Designing a Minibinder for a Saccharothrix DUF2267 Protein

The starting design is a 64-residue minibinder of three helices, with no well-defined position on its target, a DUF2267 domain-containing protein from Saccharothrix. Nothing here has been made or tested; all structures and binding effects are predictions.

Target, possibly a single domain: MAEHRELVEAIGRRGDLDTDTATAALTAVIATLAHGLPVPSRDRLAAALPASLEEAALVPGRPEHRPPDAVMIELAQRLDTGTERARHLVDAVLAGLDDTAPGIAELLRAALSDVPTHLG

Starting binder: MTKESYEAFLREAKEELREKEGENPVIAKVAEVFLKLYEKAWKKKNSKLVRLFRRILNRFLFAD

Structure prediction before any mutation:
Amino acid sequence: MAEHRELVEAIGRRGDLDTDTATAALTAVIATLAHGLPVPSRDRLAAALPASLEEAALVPGRPEHRPPDAVMIELAQRLDTGTERARHLVDAVLAGLDDTAPGIAELLRAALSDVPTHLG
Amino acid sequence: MTKESYEAFLREAKEELREKEGENPVIAKVAEVFLKLYEKAWKKKNSKLVRLFRRILNRFLFAD
Repeated sequence: MAEHRELVEAIGRRGDLDTDTATAALTAVIATLAHGLPVPSRDRLAAALPASLEEAALVPGRPEHRPPDAVMIELAQRLDTGTERARHLVDAVLAGLDDTAPGIAELLRAALSDVPTHLG
Repeated sequence: MTKESYEAFLREAKEELREKEGENPVIAKVAEVFLKLYEKAWKKKNSKLVRLFRRILNRFLFAD
């Protein structure tokens, strides 16, 4: 299982980001996208994450699919930045996770899909 | 876990618990026990139990 530090370092390399920014982006992306996942998928995501990040996946609330534009606006608000930068940060998070924990990246990309998945 | 994250989860869980009390009192009573345990785990700074009780609460309150 990849350590929290390893995930953050990979994200920072992929996005040319300092550690603090990569850390905040990783947490925000996980929390925002996990809300769109069914609770069993949130549990799978949490189980694949280091202990320090599990809580980010264990968000409350019924699953709510949102279009990618709405997700980007929420991420920009969480990170106190613009939507163009939020998109860059999402791309960096997913690319870094592809390098270190591709199963996590796959789950997060499913939450960003324009086509709603069957919720079970 | 940040205090903001803890408080946000607690708020959402309490709101859903009130709704469940009308719909399914047995589930609501069980969830109430785990909500108390969640609060206790936070006060003791036991992050492993905090995460465990979040998983349990999500399954009782927010799963389909």

Each design is built from the best so far, called the parent, and compared with it. Residues belong to the binder unless assigned to the target.

The first replacement, F62->W in helix 3, is a predicted improvement. The binder now settles into a defined position, with W62 against target loop residues P60, G61 and R62. The larger ring probably covers this stretch better than phenylalanine can. This design becomes the parent.

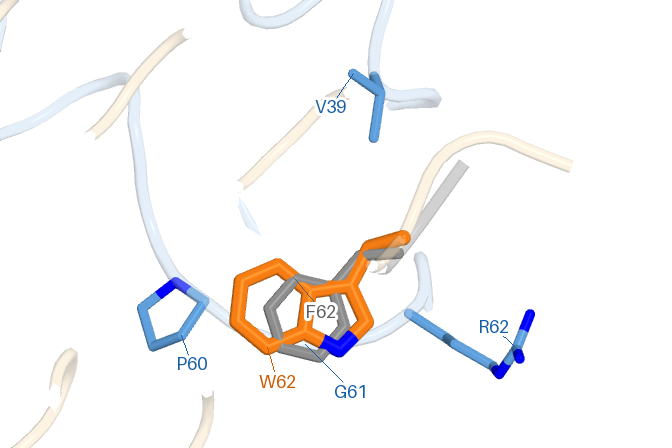
F62->W beside target V39, P60, G61 and R62, with the old side chain gray, the new one orange and target residues blue. These views use one predicted model apiece and draw its polar contacts as dashes; a bond that most other predictions lack is treated as absent in the text.

With R54->Q + L61->Q, predicted binding deteriorates sharply, and the binder loses its defined position. R54 packs on target L58 and hydrogen-bonds to its backbone, which a shorter polar side chain may do poorly. L61 has no steady target contact but could support the fold, so either replacement may be responsible.

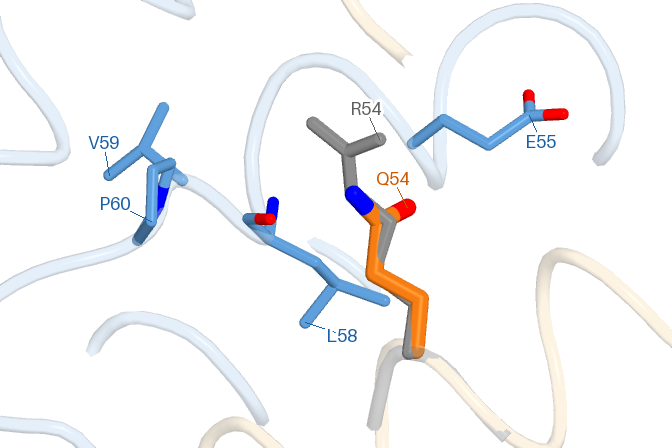
R54->Q overlaid on the parent's pose, near target E55, L58, V59 and P60.

After L37->I, the binder is expected to hold the target about as tightly as the parent does. Neither side chain makes steady target contact from this helix 2 position, and the parent stays.

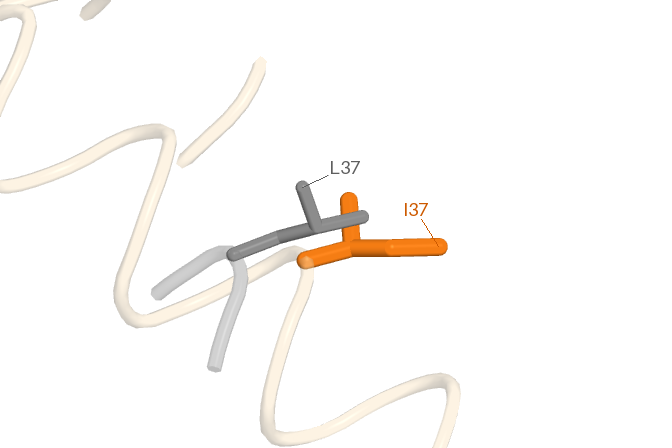
L37->I, with no target residue near enough to draw.

The combination A8->E + K20->E + R51->N + N58->E is a large predicted impairment, leaving no reliable placement. In the parent, R51 forms a salt bridge with target E54, while N58 packs on target V39 and hydrogen-bonds to target R42 and the V59 backbone. Losing these may outweigh any relief of the repulsion between K20 and target R62.

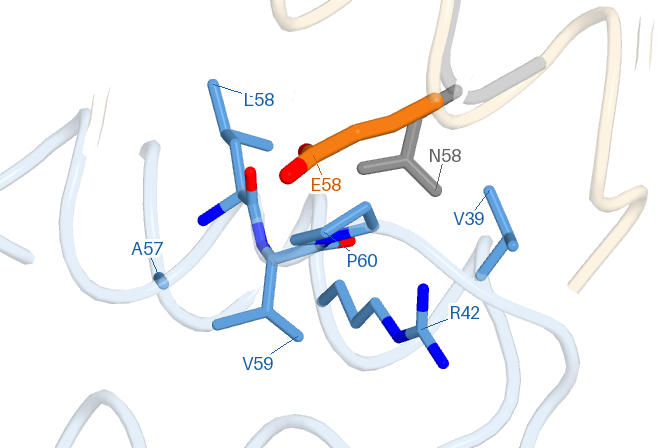
N58->E overlaid on the parent's pose, near target V39, R42, L58 and V59.

For E16->R + V50->I + W62->L + D64->E, modelled binding deteriorates greatly and the pose becomes uncertain. Leucine lacks tryptophan's broad face, and arginine puts a like charge where E16 pairs with target R62. Both are plausible causes, though neither is isolated.

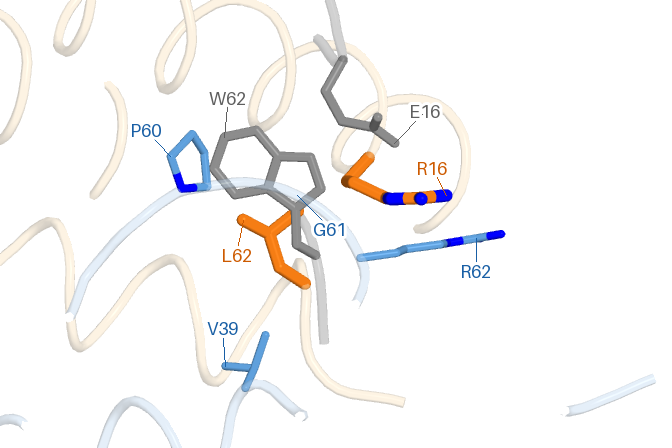
W62->L and E16->R beside target V39, P60, G61 and R62.

After R54->M, the binder is predicted to hold on more tightly than the parent. Methionine gives up the hydrogen bond to the target L58 backbone but packs on target E55 as well as L58, while F9 loses contact with target V59. Nonpolar packing seems to matter more here than the hydrogen bond. M54 is carried forward.

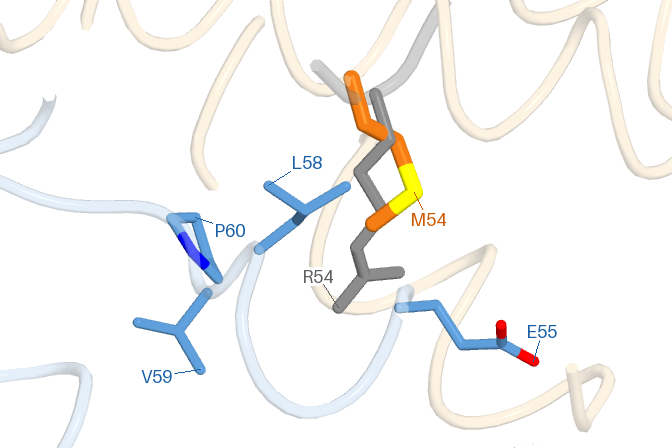
R54->M beside target E55, L58, V59 and P60.

R55->Y, one position along helix 3, is a predicted impairment. Arginine packs on target D43 and L58, whereas tyrosine keeps only D43. A flexible, positive side chain probably suits this acidic neighborhood better, and R55 stays.

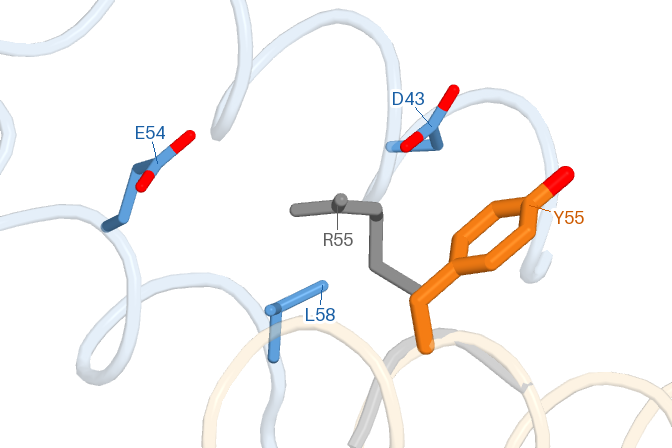
R55->Y beside target D43, E54 and L58.

With M1->H + E16->Y + R55->L + R59->K, computed binding falls far below the parent's, and no dependable pose remains. All four positions touch the target in the parent: M1 at target E55, E16 at target R62, and both arginines at target D43. The damage cannot be assigned to any one.

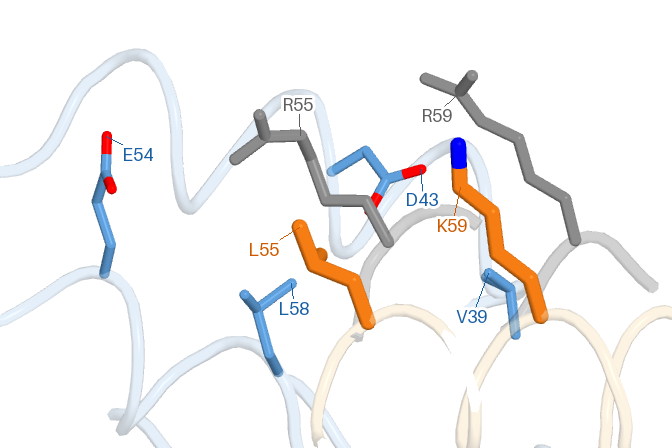
R55->L and R59->K beside target V39, D43, E54 and L58.

After E16->L + R59->Y + W62->F + A63->K, the expected hold is much looser, with no settled position. Salt bridges to target R62 and D43 are removed, and lysine replaces a small residue lying against target V39. Reverting W62 is a particular suspect, since the starting design also has phenylalanine there and lacks a pose.

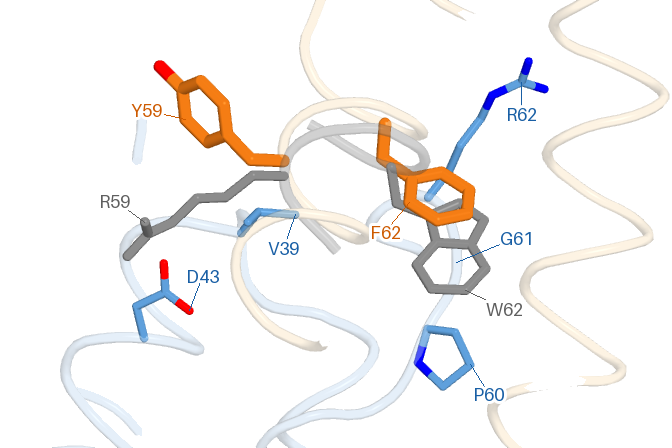
W62->F and R59->Y beside target V39, D43, P60, G61 and R62.

E12->Y + E16->Q + R51->D + N58->I is a severe predicted impairment, again without a clear pose. R51 packs on target A51 and E54 and pairs with the latter's charge, so aspartate probably brings repulsion. The other three replacements also alter contacts and may contribute.

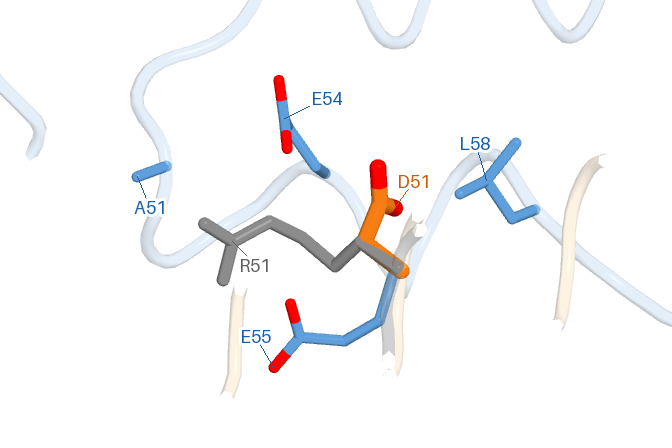
R51->D overlaid on the parent's pose, near target A51, E54, E55 and L58.

With N58->G, predicted binding is essentially unchanged. Both hydrogen bonds vanish and glycine only grazes target V39, but R51 gains a salt bridge with target E55 and R59 packs on target V39. The asparagine thus appears dispensable, although the parent is retained.

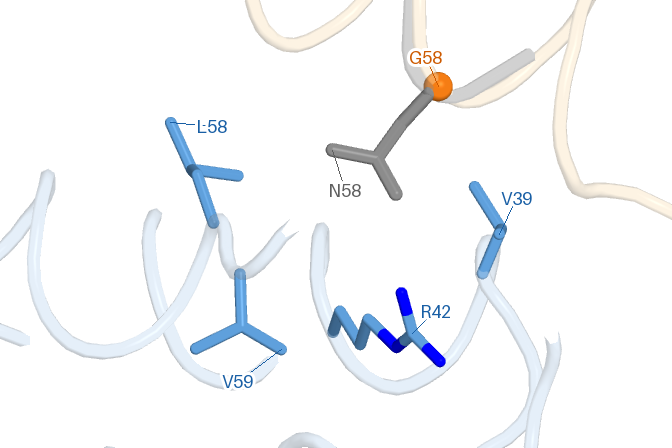
N58->G beside target V39, R42, L58 and V59.

After E12->A + L49->A + N58->L + R59->K, the modelled hold is tighter than the parent's. The binder's new L58 packs on target L58, trading polar contacts for a nonpolar one. K59 only brushes target V39 and D43, while R55 takes over the salt bridge to target D43. A12 still packs on target P60, and position 49 remains without steady contact. The leucine pairing may help, but the gain belongs to the set, which becomes the parent.

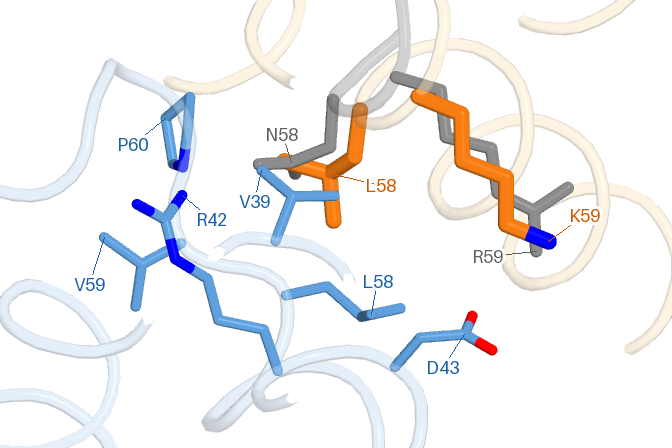
N58->L and R59->K beside target V39, R42, D43, L58, V59 and P60.

M1->E, at the binder's amino terminus, is a predicted impairment. Methionine packs on target E55 and hydrogen-bonds to it through its own backbone. Glutamate makes no steady contact, perhaps because the two acids repel. M54 picks up packing on target E55, apparently too little to compensate.

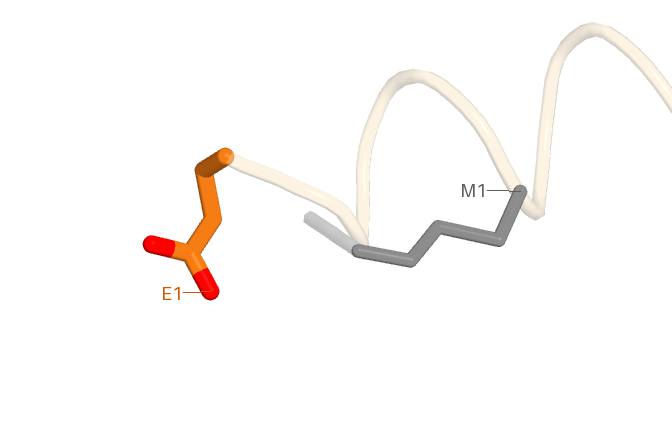
M1->E, with the parent overlaid on the new pose and no target residue near enough to draw.

For K59->E, computed binding deteriorates. Although lysine makes only slight contact, glutamate places a negative charge close to target D43. Repulsion is the likely cost, and K59 stays.

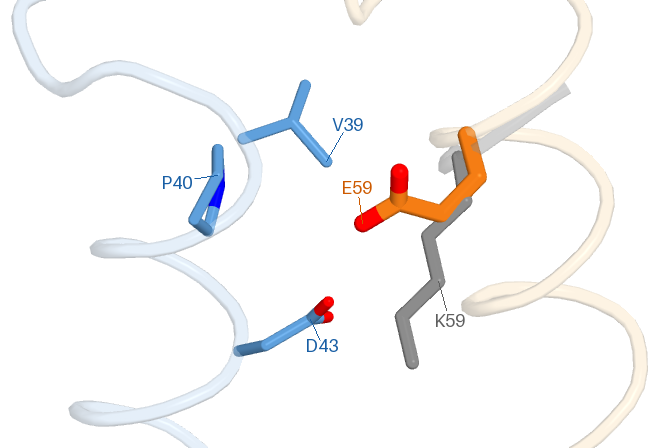
K59->E beside target V39, P40 and D43.

After F9->W, the binder is expected to hold on about as tightly as the parent. From helix 1, tryptophan keeps the packing on target P60 and adds a hydrogen bond to the target L58 backbone. The extra bond brings no evident gain, so F9 stays.

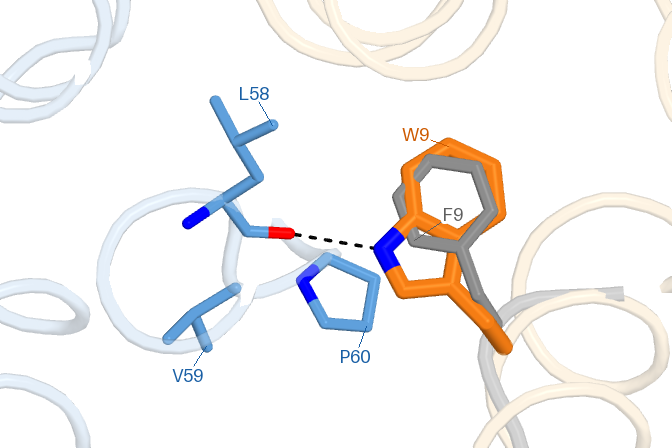
F9->W beside target L58, V59 and P60.

A63->N, in the binder's tail, is predicted to make little difference. Asparagine packs on target P40 as well as V39, but the wider contact offers no clear advantage, and alanine is kept.

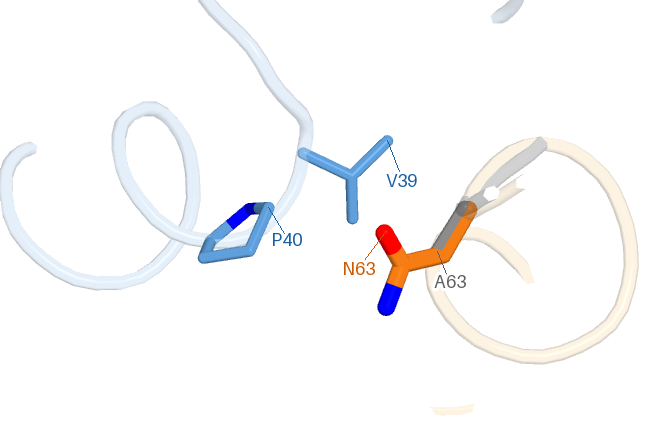
A63->N beside target V39 and P40.

With F9->L, modelled binding deteriorates. Leucine makes only glancing contact with target L58 and P60, and new hydrogen bonds from T2 and S5 to target E55 do not make up the loss. Since phenylalanine and tryptophan both serve, the proline seems to favor an aromatic face.

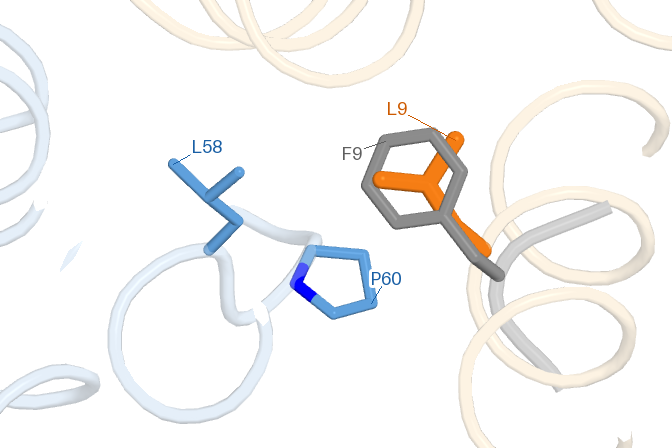
F9->L beside target L58 and P60.

After Y6->F + E16->G, the binder is predicted to hold on more tightly, and both replacements are kept. Position 6 has no steady target contact either way. Glycine gives up the salt bridge to target R62, which E23 now supplies, so losing E16 alone is unlikely to explain the earlier collapses. The contacts do not show why this pair helps.

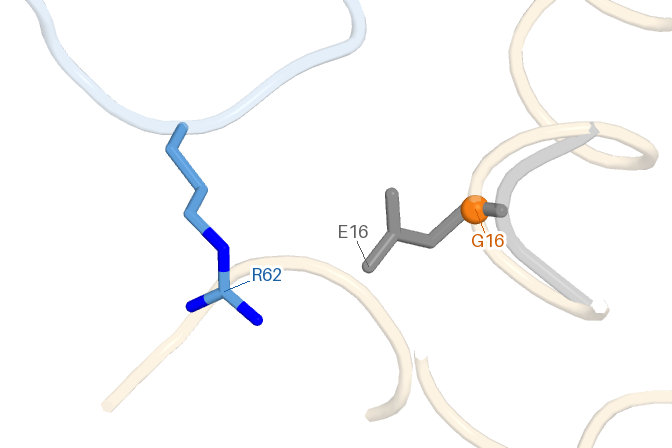
E16->G beside target R62.

This last design is the best overall. It has a well-defined modelled interface and is predicted to bind far better than the start, carrying Y6->F + E12->A + E16->G + L49->A + R54->M + N58->L + R59->K + F62->W.

Final binder: MTKESFEAFLRAAKEGLREKEGENPVIAKVAEVFLKLYEKAWKKKNSKAVRLFMRILLKFLWAD

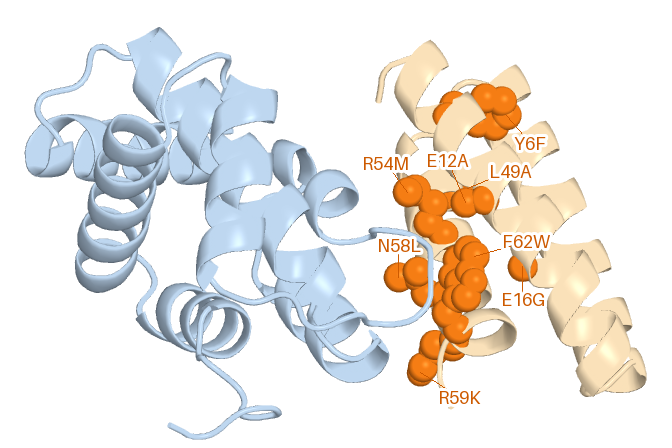
The final complex, with the target pale blue, the binder pale orange and side chains that differ from the start as orange spheres.

The predictions favor a binder that covers the target loop from L58 to R62 with nonpolar side chains. They call for tryptophan at position 62 over target P60, G61 and R62, an aromatic ring at 9 against target P60, and methionine at 54 against target L58. Leucine at 58 and alanine at 12 fit the same surface, though neither is examined alone. Methionine at 1 rests on target E55, and either alanine or asparagine at 63 can meet target V39.

Around this patch, the predictions favor complementary charges: R51 and R55 facing target E54 and D43, and acidic residues, here E23 and D64, facing target R62, despite the like charge of K20 nearby. They disfavor acids at 1 and 59, leucine at 9, tyrosine at 55, and combinations that remove W62 or R51. Extra hydrogen bonds alone bring no clear predicted benefit.